# Designing a nanobody against a DUF4219 domain-containing protein from Acer

Target, the Acer protein or possibly one domain of it: MSGNGGNGGGHEGASSTRPPLLTGLNYSQWKGKMESYICQIHDRAWMAVEDGYDLPMMTPASGGEDVLKPKAQWNAQEFEASKWNRKAMHAIMCAMDENQYKLIQNTQIAKVAWDILQVAHEGTEVVKESKLQVLLNSI

Starting nanobody, numbered sequentially along the chain: EVQLVESGGGLVQAGGSLRLSCAASGSISSAQQVGWYRQAPGKQRVVVASINIDGIIVYSNSVKGRFTISRDNAKNTVYLQMNSLKPEDTAVYYCWLVSALQRSYWGQGTQVTVSS

The predicted pose of the binder on its target:
Amino acid sequence: MSGNGGNGGGHEGASSTRPPLLTGLNYSQWKGKMESYICQIHDRAWMAVEDGYDLPMMTPASGGEDVLKPKAQWNAQEFEASKWNRKAMHAIMCAMDENQYKLIQNTQIAKVAWDILQVAHEGTEVVKESKLQVLLNSI
Amino acid sequence: EVQLVESGGGLVQAGGSLRLSCAASGSISSAQQVGWYRQAPGKQRVVVASINIDGIIVYSNSVKGRFTISRDNAKNTVYLQMNSLKPEDTAVYYCWLVSALQRSYWGQGTQVTVSS
Repeated sequence: MSGNGGNGGGHEGASSTRPPLLTGLNYSQWKGKMESYICQIHDRAWMAVEDGYDLPMMTPASGGEDVLKPKAQWNAQEFEASKWNRKAMHAIMCAMDENQYKLIQNTQIAKVAWDILQVAHEGTEVVKESKLQVLLNSI
Repeated sequence: EVQLVESGGGLVQAGGSLRLSCAASGSISSAQQVGWYRQAPGKQRVVVASINIDGIIVYSNSVKGRFTISRDNAKNTVYLQMNSLKPEDTAVYYCWLVSALQRSYWGQGTQVTVSS
């Protein structure tokens, strides 16, 4: 008689095991949770979001314009910075639906992704909901 | 290395229009992002509008319906048409580009001042 409830398990620690999911309707909540999630991965991953990241460059032995430094020539610091940007970017990309992913799918720089998502979603949830509802109700 | 030079800023009355241009020294057709940031007095620099390589455009909510970003890939130029200008649009406007090598480049900025 007891215990048939089917409070089938909630997910453990969404902020510790999975990133939050960005939809078109929840950016304000997603942003705070995502910042916390990335910080829990590592402070340096969050620093990549805040401060940005640039791929290593070198001046060719022949002189001239700087070019991308081959990974075979990267030092330990360059690998480390690349790692933290990559982890931050991966976390962001895993934290969104397909429509949101299209906004940033071509960037590899976590700060660029973060800034684009902020501008696309900055505003009240009511305003964004009304815009979405109009699109769903028209045509 | 990409150099960006903005032009078209100035003083305009509220309700007026301006068109900003940004000439790039290299190809913008391969850029991952091109766009505009602005920095109002005492504020942080924020995105106003951008176009990605797939042609997807985003606008800040504060400028939607009033500003239009566009580009001319043959001229390596990005534009920002600003209509129905408000005093709160007063800022330095920066052209911005993320190259195919994933590096950010910035112009020197052009002042836009909207008087009431």

All structures and binding outcomes described here were computed rather than measured.

## D54T

In the starting nanobody, which served as the working design, D54 of CDR2 hydrogen-bonded to target loop residues Q105 and N106. Replacing it with threonine left the prediction essentially unchanged, and the mutation was not kept. T54 made neither bond and only grazed Q105, so the contacts did not explain why the exchange cost nothing.

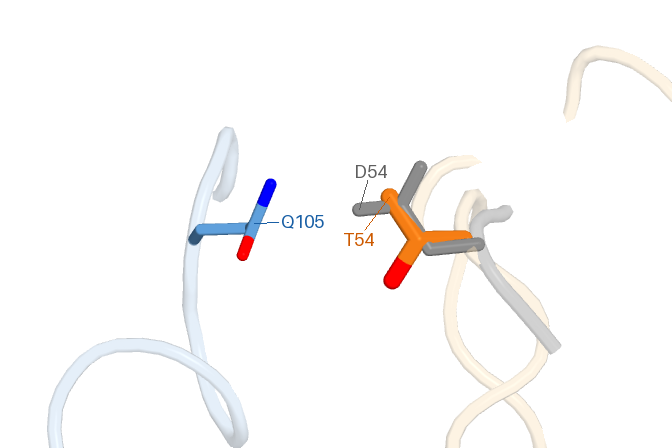
D54T beside target Q105, with the old binder overlaid on the new pose, the old side chain in gray, the new one in orange and target residues in blue. Each close-up shows one of several predicted models, with close polar atoms joined by dashes; some don't hold up in repeat predictions, and the text doesn't count them.

## L101Y

L101, in the binder's CDR3, rested against target L68. With tyrosine there, the design was about as likely to bind, by the model, so leucine stayed. Y101 met the same target leucine, suggesting that its ring supplied an equivalent nonpolar surface.

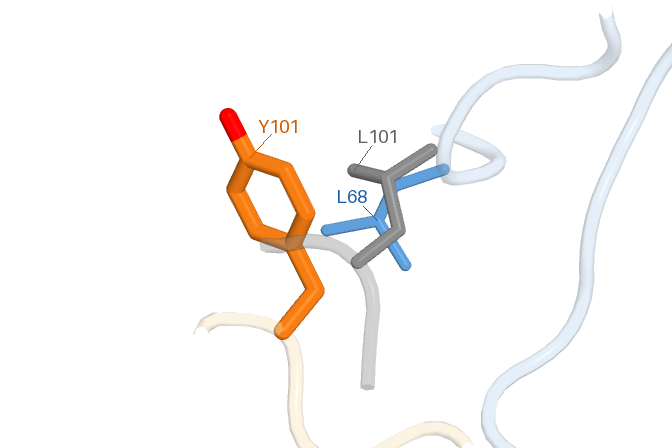
L101Y next to target L68.

## R103K

CDR3 residue R103 lay against target M57 and was exchanged for lysine. This design underperformed in silico and was dropped. The binder shifted, and K103 left M57, only brushing target D54. Lysine preserved the charge but may have been a poor substitute for arginine's longer reach and flat, stackable end.

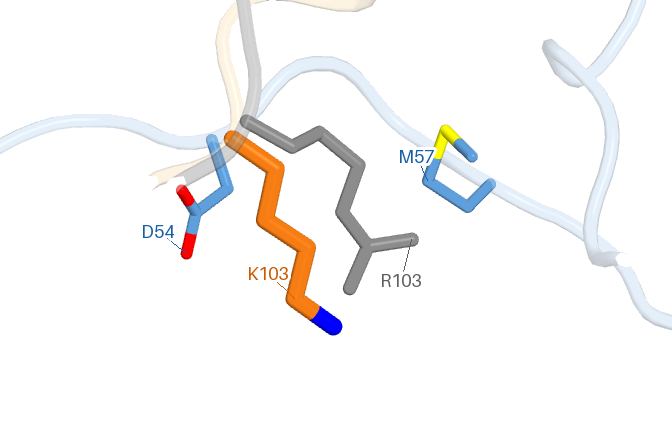
R103K with target D54 and M57.

## S50E

S50 in CDR2 made marginal contact with I116 on a target helix. The glutamate design came out far behind in the prediction and was discarded. It had no reliable pose, possibly because a larger, charged side chain could not shed its water to sit beside the hydrophobic isoleucine.

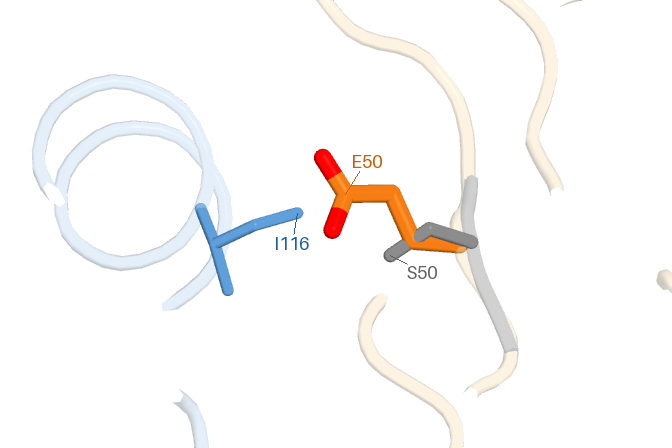
S50E near target I116, with the variant overlaid on the earlier design's pose.

## S104F

Binder S104, in CDR3, lightly touched target D54 and V112. Phenylalanine made the nanobody less likely to bind, by the model, and serine was retained. The variant could not be placed with confidence. One plausible reason was that the space occupied by serine could not hold a ring.

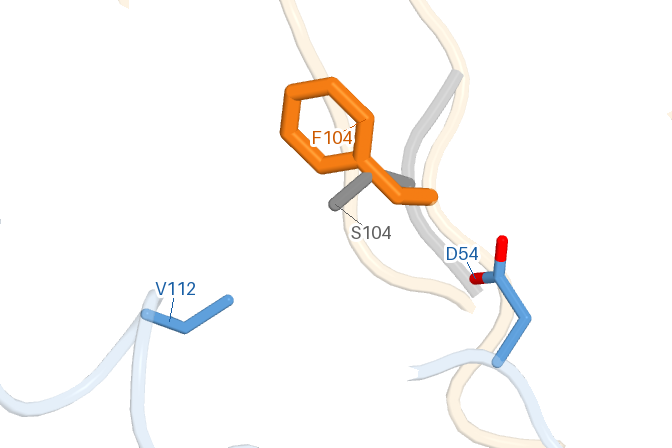
S104F near target D54 and V112, with the variant superposed on the earlier design's pose.

## V58F

V58 of CDR2 sat against V119 and A120 on the target helix. Its mutation to phenylalanine underperformed badly in silico and was rejected. No dependable pose emerged. Both side chains are hydrophobic, so the likely difficulty was size: a ring may have pried apart surfaces that valine already fitted.

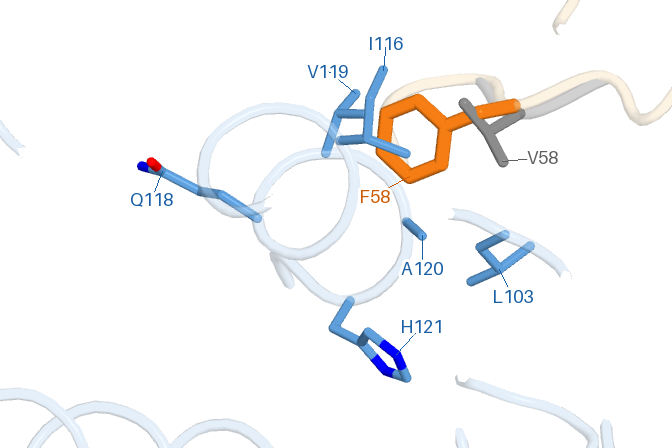
V58F among target L103, I116, V119 and A120, with the variant overlaid on the earlier design's pose.

## Q32K

In CDR1, Q32 leaned on target N106. The lysine design came out ahead in the prediction and became the working design. K32 leaned on the same asparagine, so no new contact accounted for the gain. Its positive charge may have helped, although no salt bridge appeared.

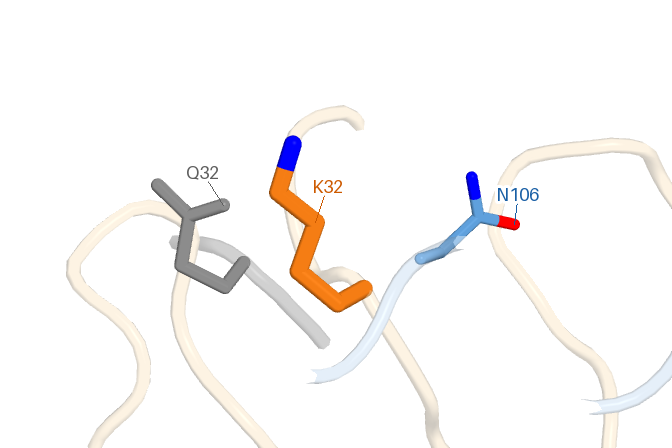
Q32K beside target N106.

## S50A + L101V

Two binder side chains were made smaller together: S50, at the edge of target I116, and L101, against target L68. The pair outperformed the working design in silico, and both mutations were carried forward.

A50 and V101 kept those same contacts, but the binder settled into a different pose. Its N52 gained a hydrogen bond to target N106, and its V58 reached target I116. Meanwhile, binder G55 and I57 lost backbone hydrogen bonds to target E129 and V127, respectively, and I57 also lost its packing against E129. Removing a hydroxyl beside a hydrophobic residue might have favored the rearrangement, but neither mutation was tested alone, so neither could take the credit.

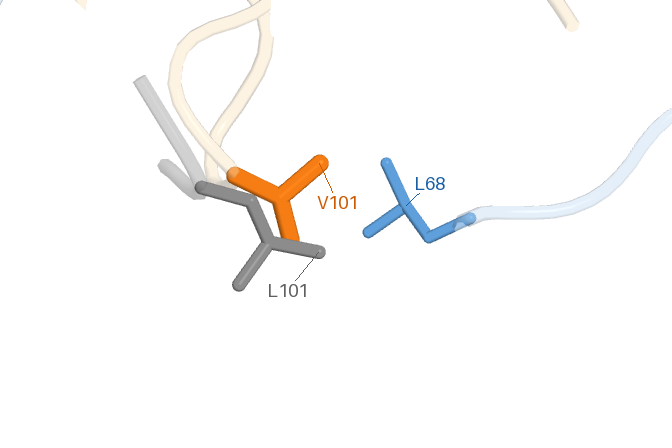
L101V next to target L68.

## G55A + R103S

G55 in CDR2 had no persistent contact with the target, whereas binder R103 now lay against target D54 and M57 and hydrogen-bonded to the backbone of target L55. With alanine and serine in their places, the design was much less likely to bind, by the model, and both were dropped.

The pose moved. A55 still made no lasting contact and S103 merely skimmed M57, although binder Q102 gained a hydrogen bond to target T107. Serine was probably too short to reach the L55 backbone, but replacing a flexible glycine could also have strained CDR2.

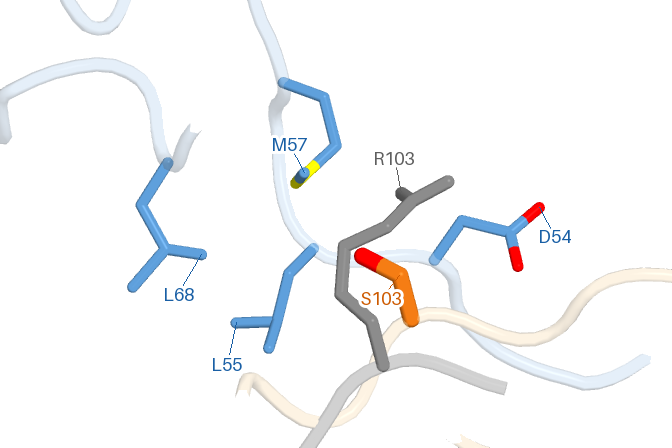
R103S with target D54, L55, M57 and L68.

## Y59M

CDR2 residue Y59 only just reached target V119. Methionine came out level with it in the prediction and was not adopted. M59 touched V119 just as lightly, and elsewhere binder V98 gained contact with target V112. Position 59 was probably too peripheral for this exchange to matter.

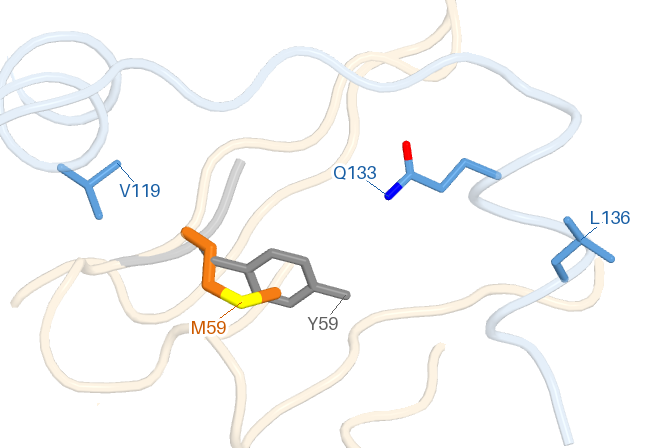
Y59M with target V119, Q133 and L136.

## K32A

In the working design, binder K32 was by now in only faint contact with target N106. Trimming it to alanine put the design behind in the prediction, so lysine remained.

A32 actually packed more closely against N106, and binder Q33 and N61 gained contacts with target I116 and E122, respectively. However, binder N52 lost its hydrogen bond to N106, and binder R103 lost its packing against target D54. Lysine's benefit therefore seemed indirect, perhaps arising from its charge or its influence on neighboring loops.

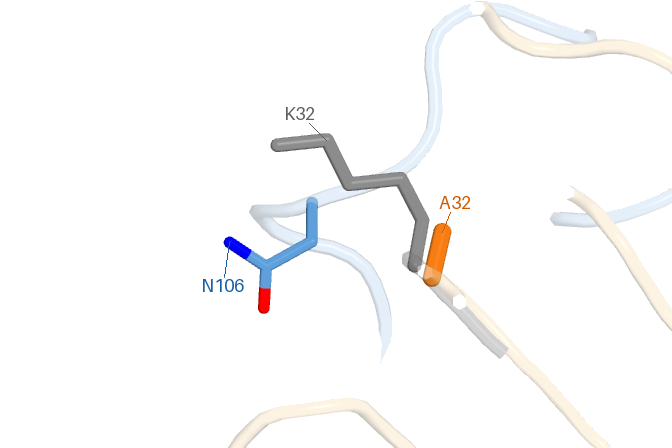
K32A beside target N106.

## D54S

Binder D54, still hydrogen-bonded to target Q105 and N106, was changed to serine. The design underperformed by a wide margin in silico and was set aside. S54 kept the bond to N106 and lost the one to Q105. That loss was not a sufficient explanation, because threonine had given up both without penalty in the starting nanobody. The intervening mutations, or threonine's extra methyl group, might have made the difference.

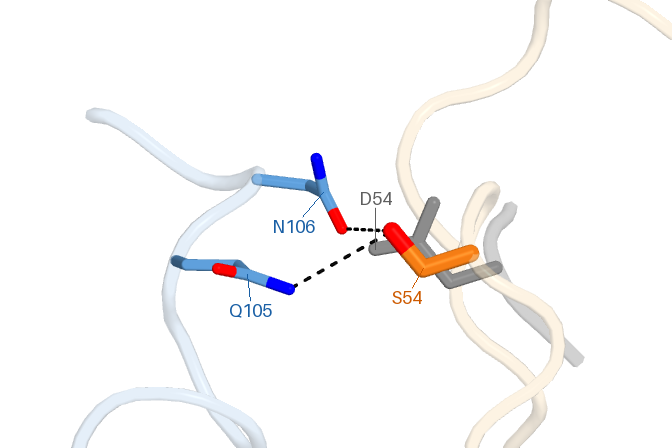
D54S with target Q105 and N106.

## R103Q

Binder R103, which contacted target D54 and M57 and hydrogen-bonded to the target L55 backbone, was replaced by glutamine. By the model, this design was more likely to bind, and it took over as the working design.

Q103 preserved the backbone bond, added a hydrogen bond to target D54 and nestled against both D54 and L55. It no longer packed against M57, and the contacts of binder V58 with target I116 and binder V101 with target L68 weakened. Glutamine's amide can both donate and accept hydrogen bonds, and its fit to this loop apparently mattered more than a positive charge near the aspartate.

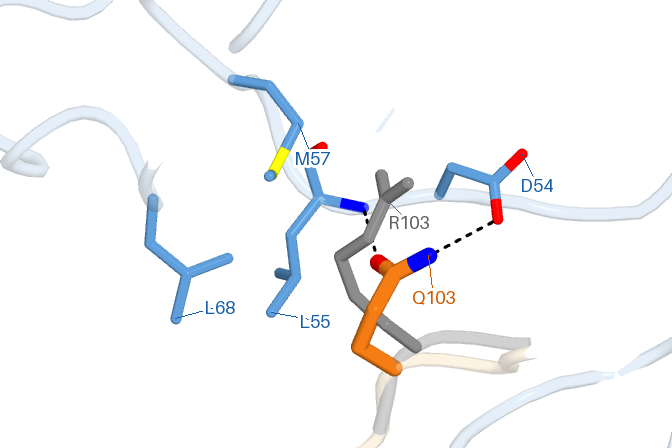
R103Q with target D54, L55, M57 and L68.

## K32E + Q103K

This design reversed the charge of binder K32, which grazed target N106, and put lysine in place of binder Q103, which hydrogen-bonded to target D54 and L55. It fell far behind in the prediction, and neither mutation was kept.

In a shifted pose, E32 packed against N106, while K103 lost both hydrogen bonds and only brushed target M57. Binder Q33 and W96 gained contact with target I116, and binder V101 with target L68, evidently without compensating. Lysine at 103 had already fared poorly against arginine, which made it a suspect, but the charge reversal could also have contributed.

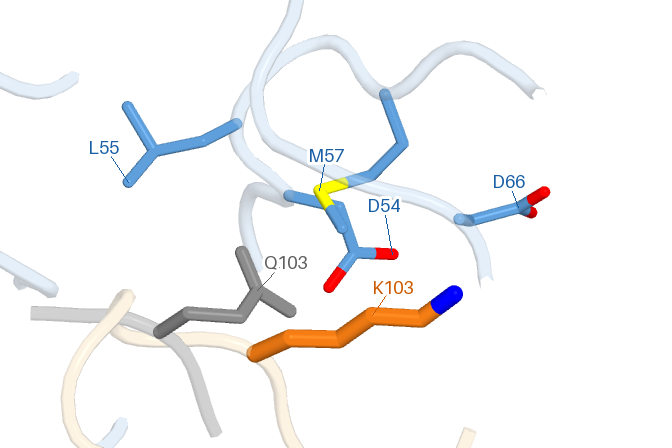
Q103K with target D54, L55, M57 and D66.

## V101I

Binder V101 lay at the fringe of target L55 and L68. Isoleucine, one carbon larger, left the nanobody far less likely to bind, by the model, and valine was retained. I101 packed against target M57 and L68, so the contacts offered no clear cause. Nor was bulk alone convincing, since leucine and tyrosine had performed alike in the starting nanobody.

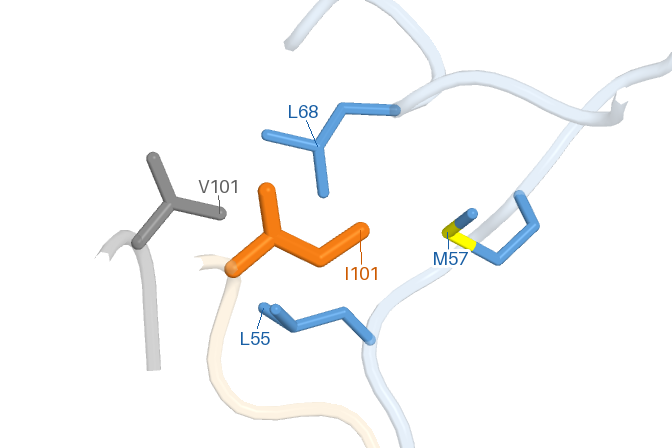
V101I with target L55, M57 and L68.

## N52G

N52 in CDR2 hydrogen-bonded to target N106. Removing its side chain gave a design that underperformed in silico and was not pursued. G52 had lost the bond and scarcely reached N106. The pairing of the two asparagines probably helped hold CDR2 in place, and glycine may also have loosened the loop.

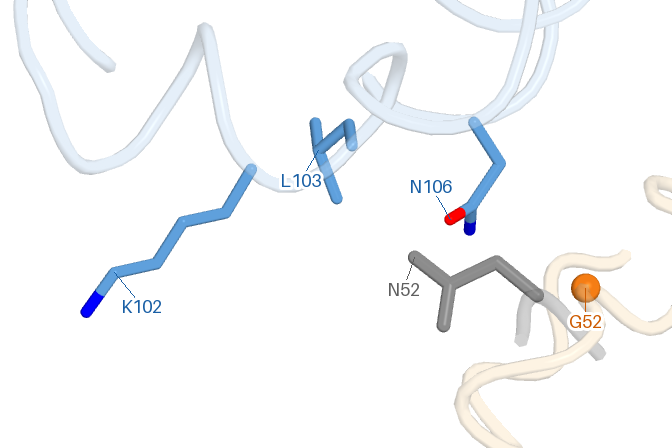
N52G with target K102, L103 and N106.

## S104K

Binder S104 was in light contact with target D54, I109 and V112. With lysine there, the prediction placed the design well behind, and serine stayed. No trustworthy pose was found, despite the nearby target aspartate as a potential charge partner. Taken with the phenylalanine result, this suggested little room for a large side chain, whether charged or nonpolar.

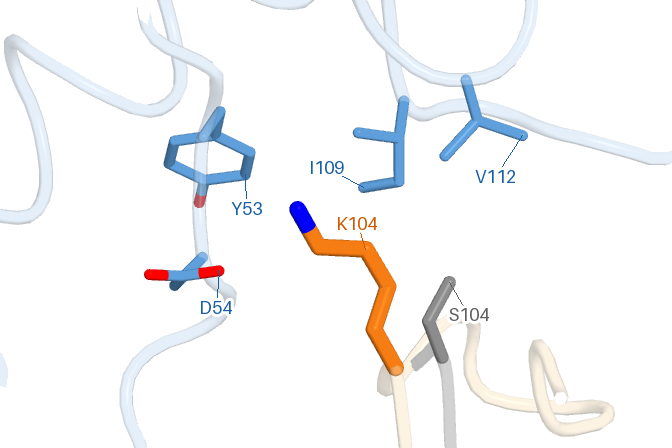
S104K with target Y53, D54, I109 and V112.

## N52Y

Binder N52, the hydrogen-bond partner of target N106, was mutated to tyrosine. In silico, this design heavily underperformed the working design and was discarded. The model found no convincing pose. Tyrosine can form hydrogen bonds, but its hydroxyl lies beyond a bulky ring and probably could not reproduce the geometry of asparagine's compact amide.

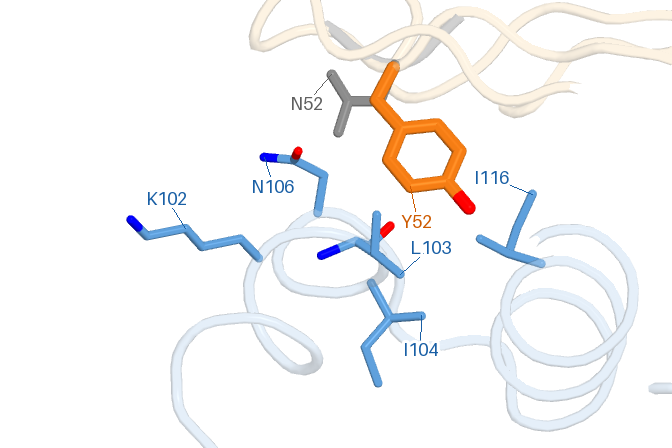
N52Y among target K102, L103, I104, N106 and I116, with the variant overlaid on the earlier design's pose.

## The final design

The best design carried Q32K + S50A + L101V + R103Q. It came out far ahead of the starting nanobody in the prediction, and its interface was modelled with confidence.

Final nanobody: EVQLVESGGGLVQAGGSLRLSCAASGSISSAKQVGWYRQAPGKQRVVVAAINIDGIIVYSNSVKGRFTISRDNAKNTVYLQMNSLKPEDTAVYYCWLVSAVQQSYWGQGTQVTVSS

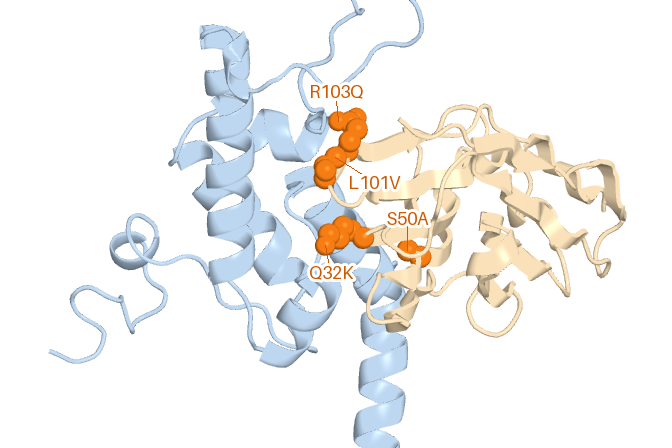
The final complex, with the target in pale blue, the binder in pale orange and the side chains that differ from the start as orange spheres.

## What this target wants from a binder

The predictions favored well-placed polar groups against two target loops. At the loop spanning Q105 to I109, binder N52 hydrogen-bonded to N106, binder D54 to Q105 and N106, and binder Q102 to the backbone of N106 and Q108. Position 52 did best with asparagine, while at 54 threonine was tolerated in the starting nanobody and serine was strongly disfavored later. At the target's D54 and L55, the preferred partner was glutamine at binder position 103, ahead of arginine, with lysine behind both.

Along the target helix, the predictions favored a close nonpolar fit. Binder V47 and V58 met V119, and binder W96 met V112, with V98 on the adjoining target I109. Binder framework residues added hydrogen bonds from Y37 to target D115, from S60 and N61 to target E122, and from Q3 to target E65. Of all these, only V58 was varied, so the others' roles rested on the modelled structure alone.

Lysine was the preferred residue at binder position 32, and alanine at 50 with valine at 101 was favored as a pair. The changes to avoid, by the model, were glutamate at 50, aromatic rings at 52 and 58, large side chains at 104 and isoleucine in place of V101. Closer packing or a seemingly complementary charge did not by itself make a design more likely to bind in these predictions.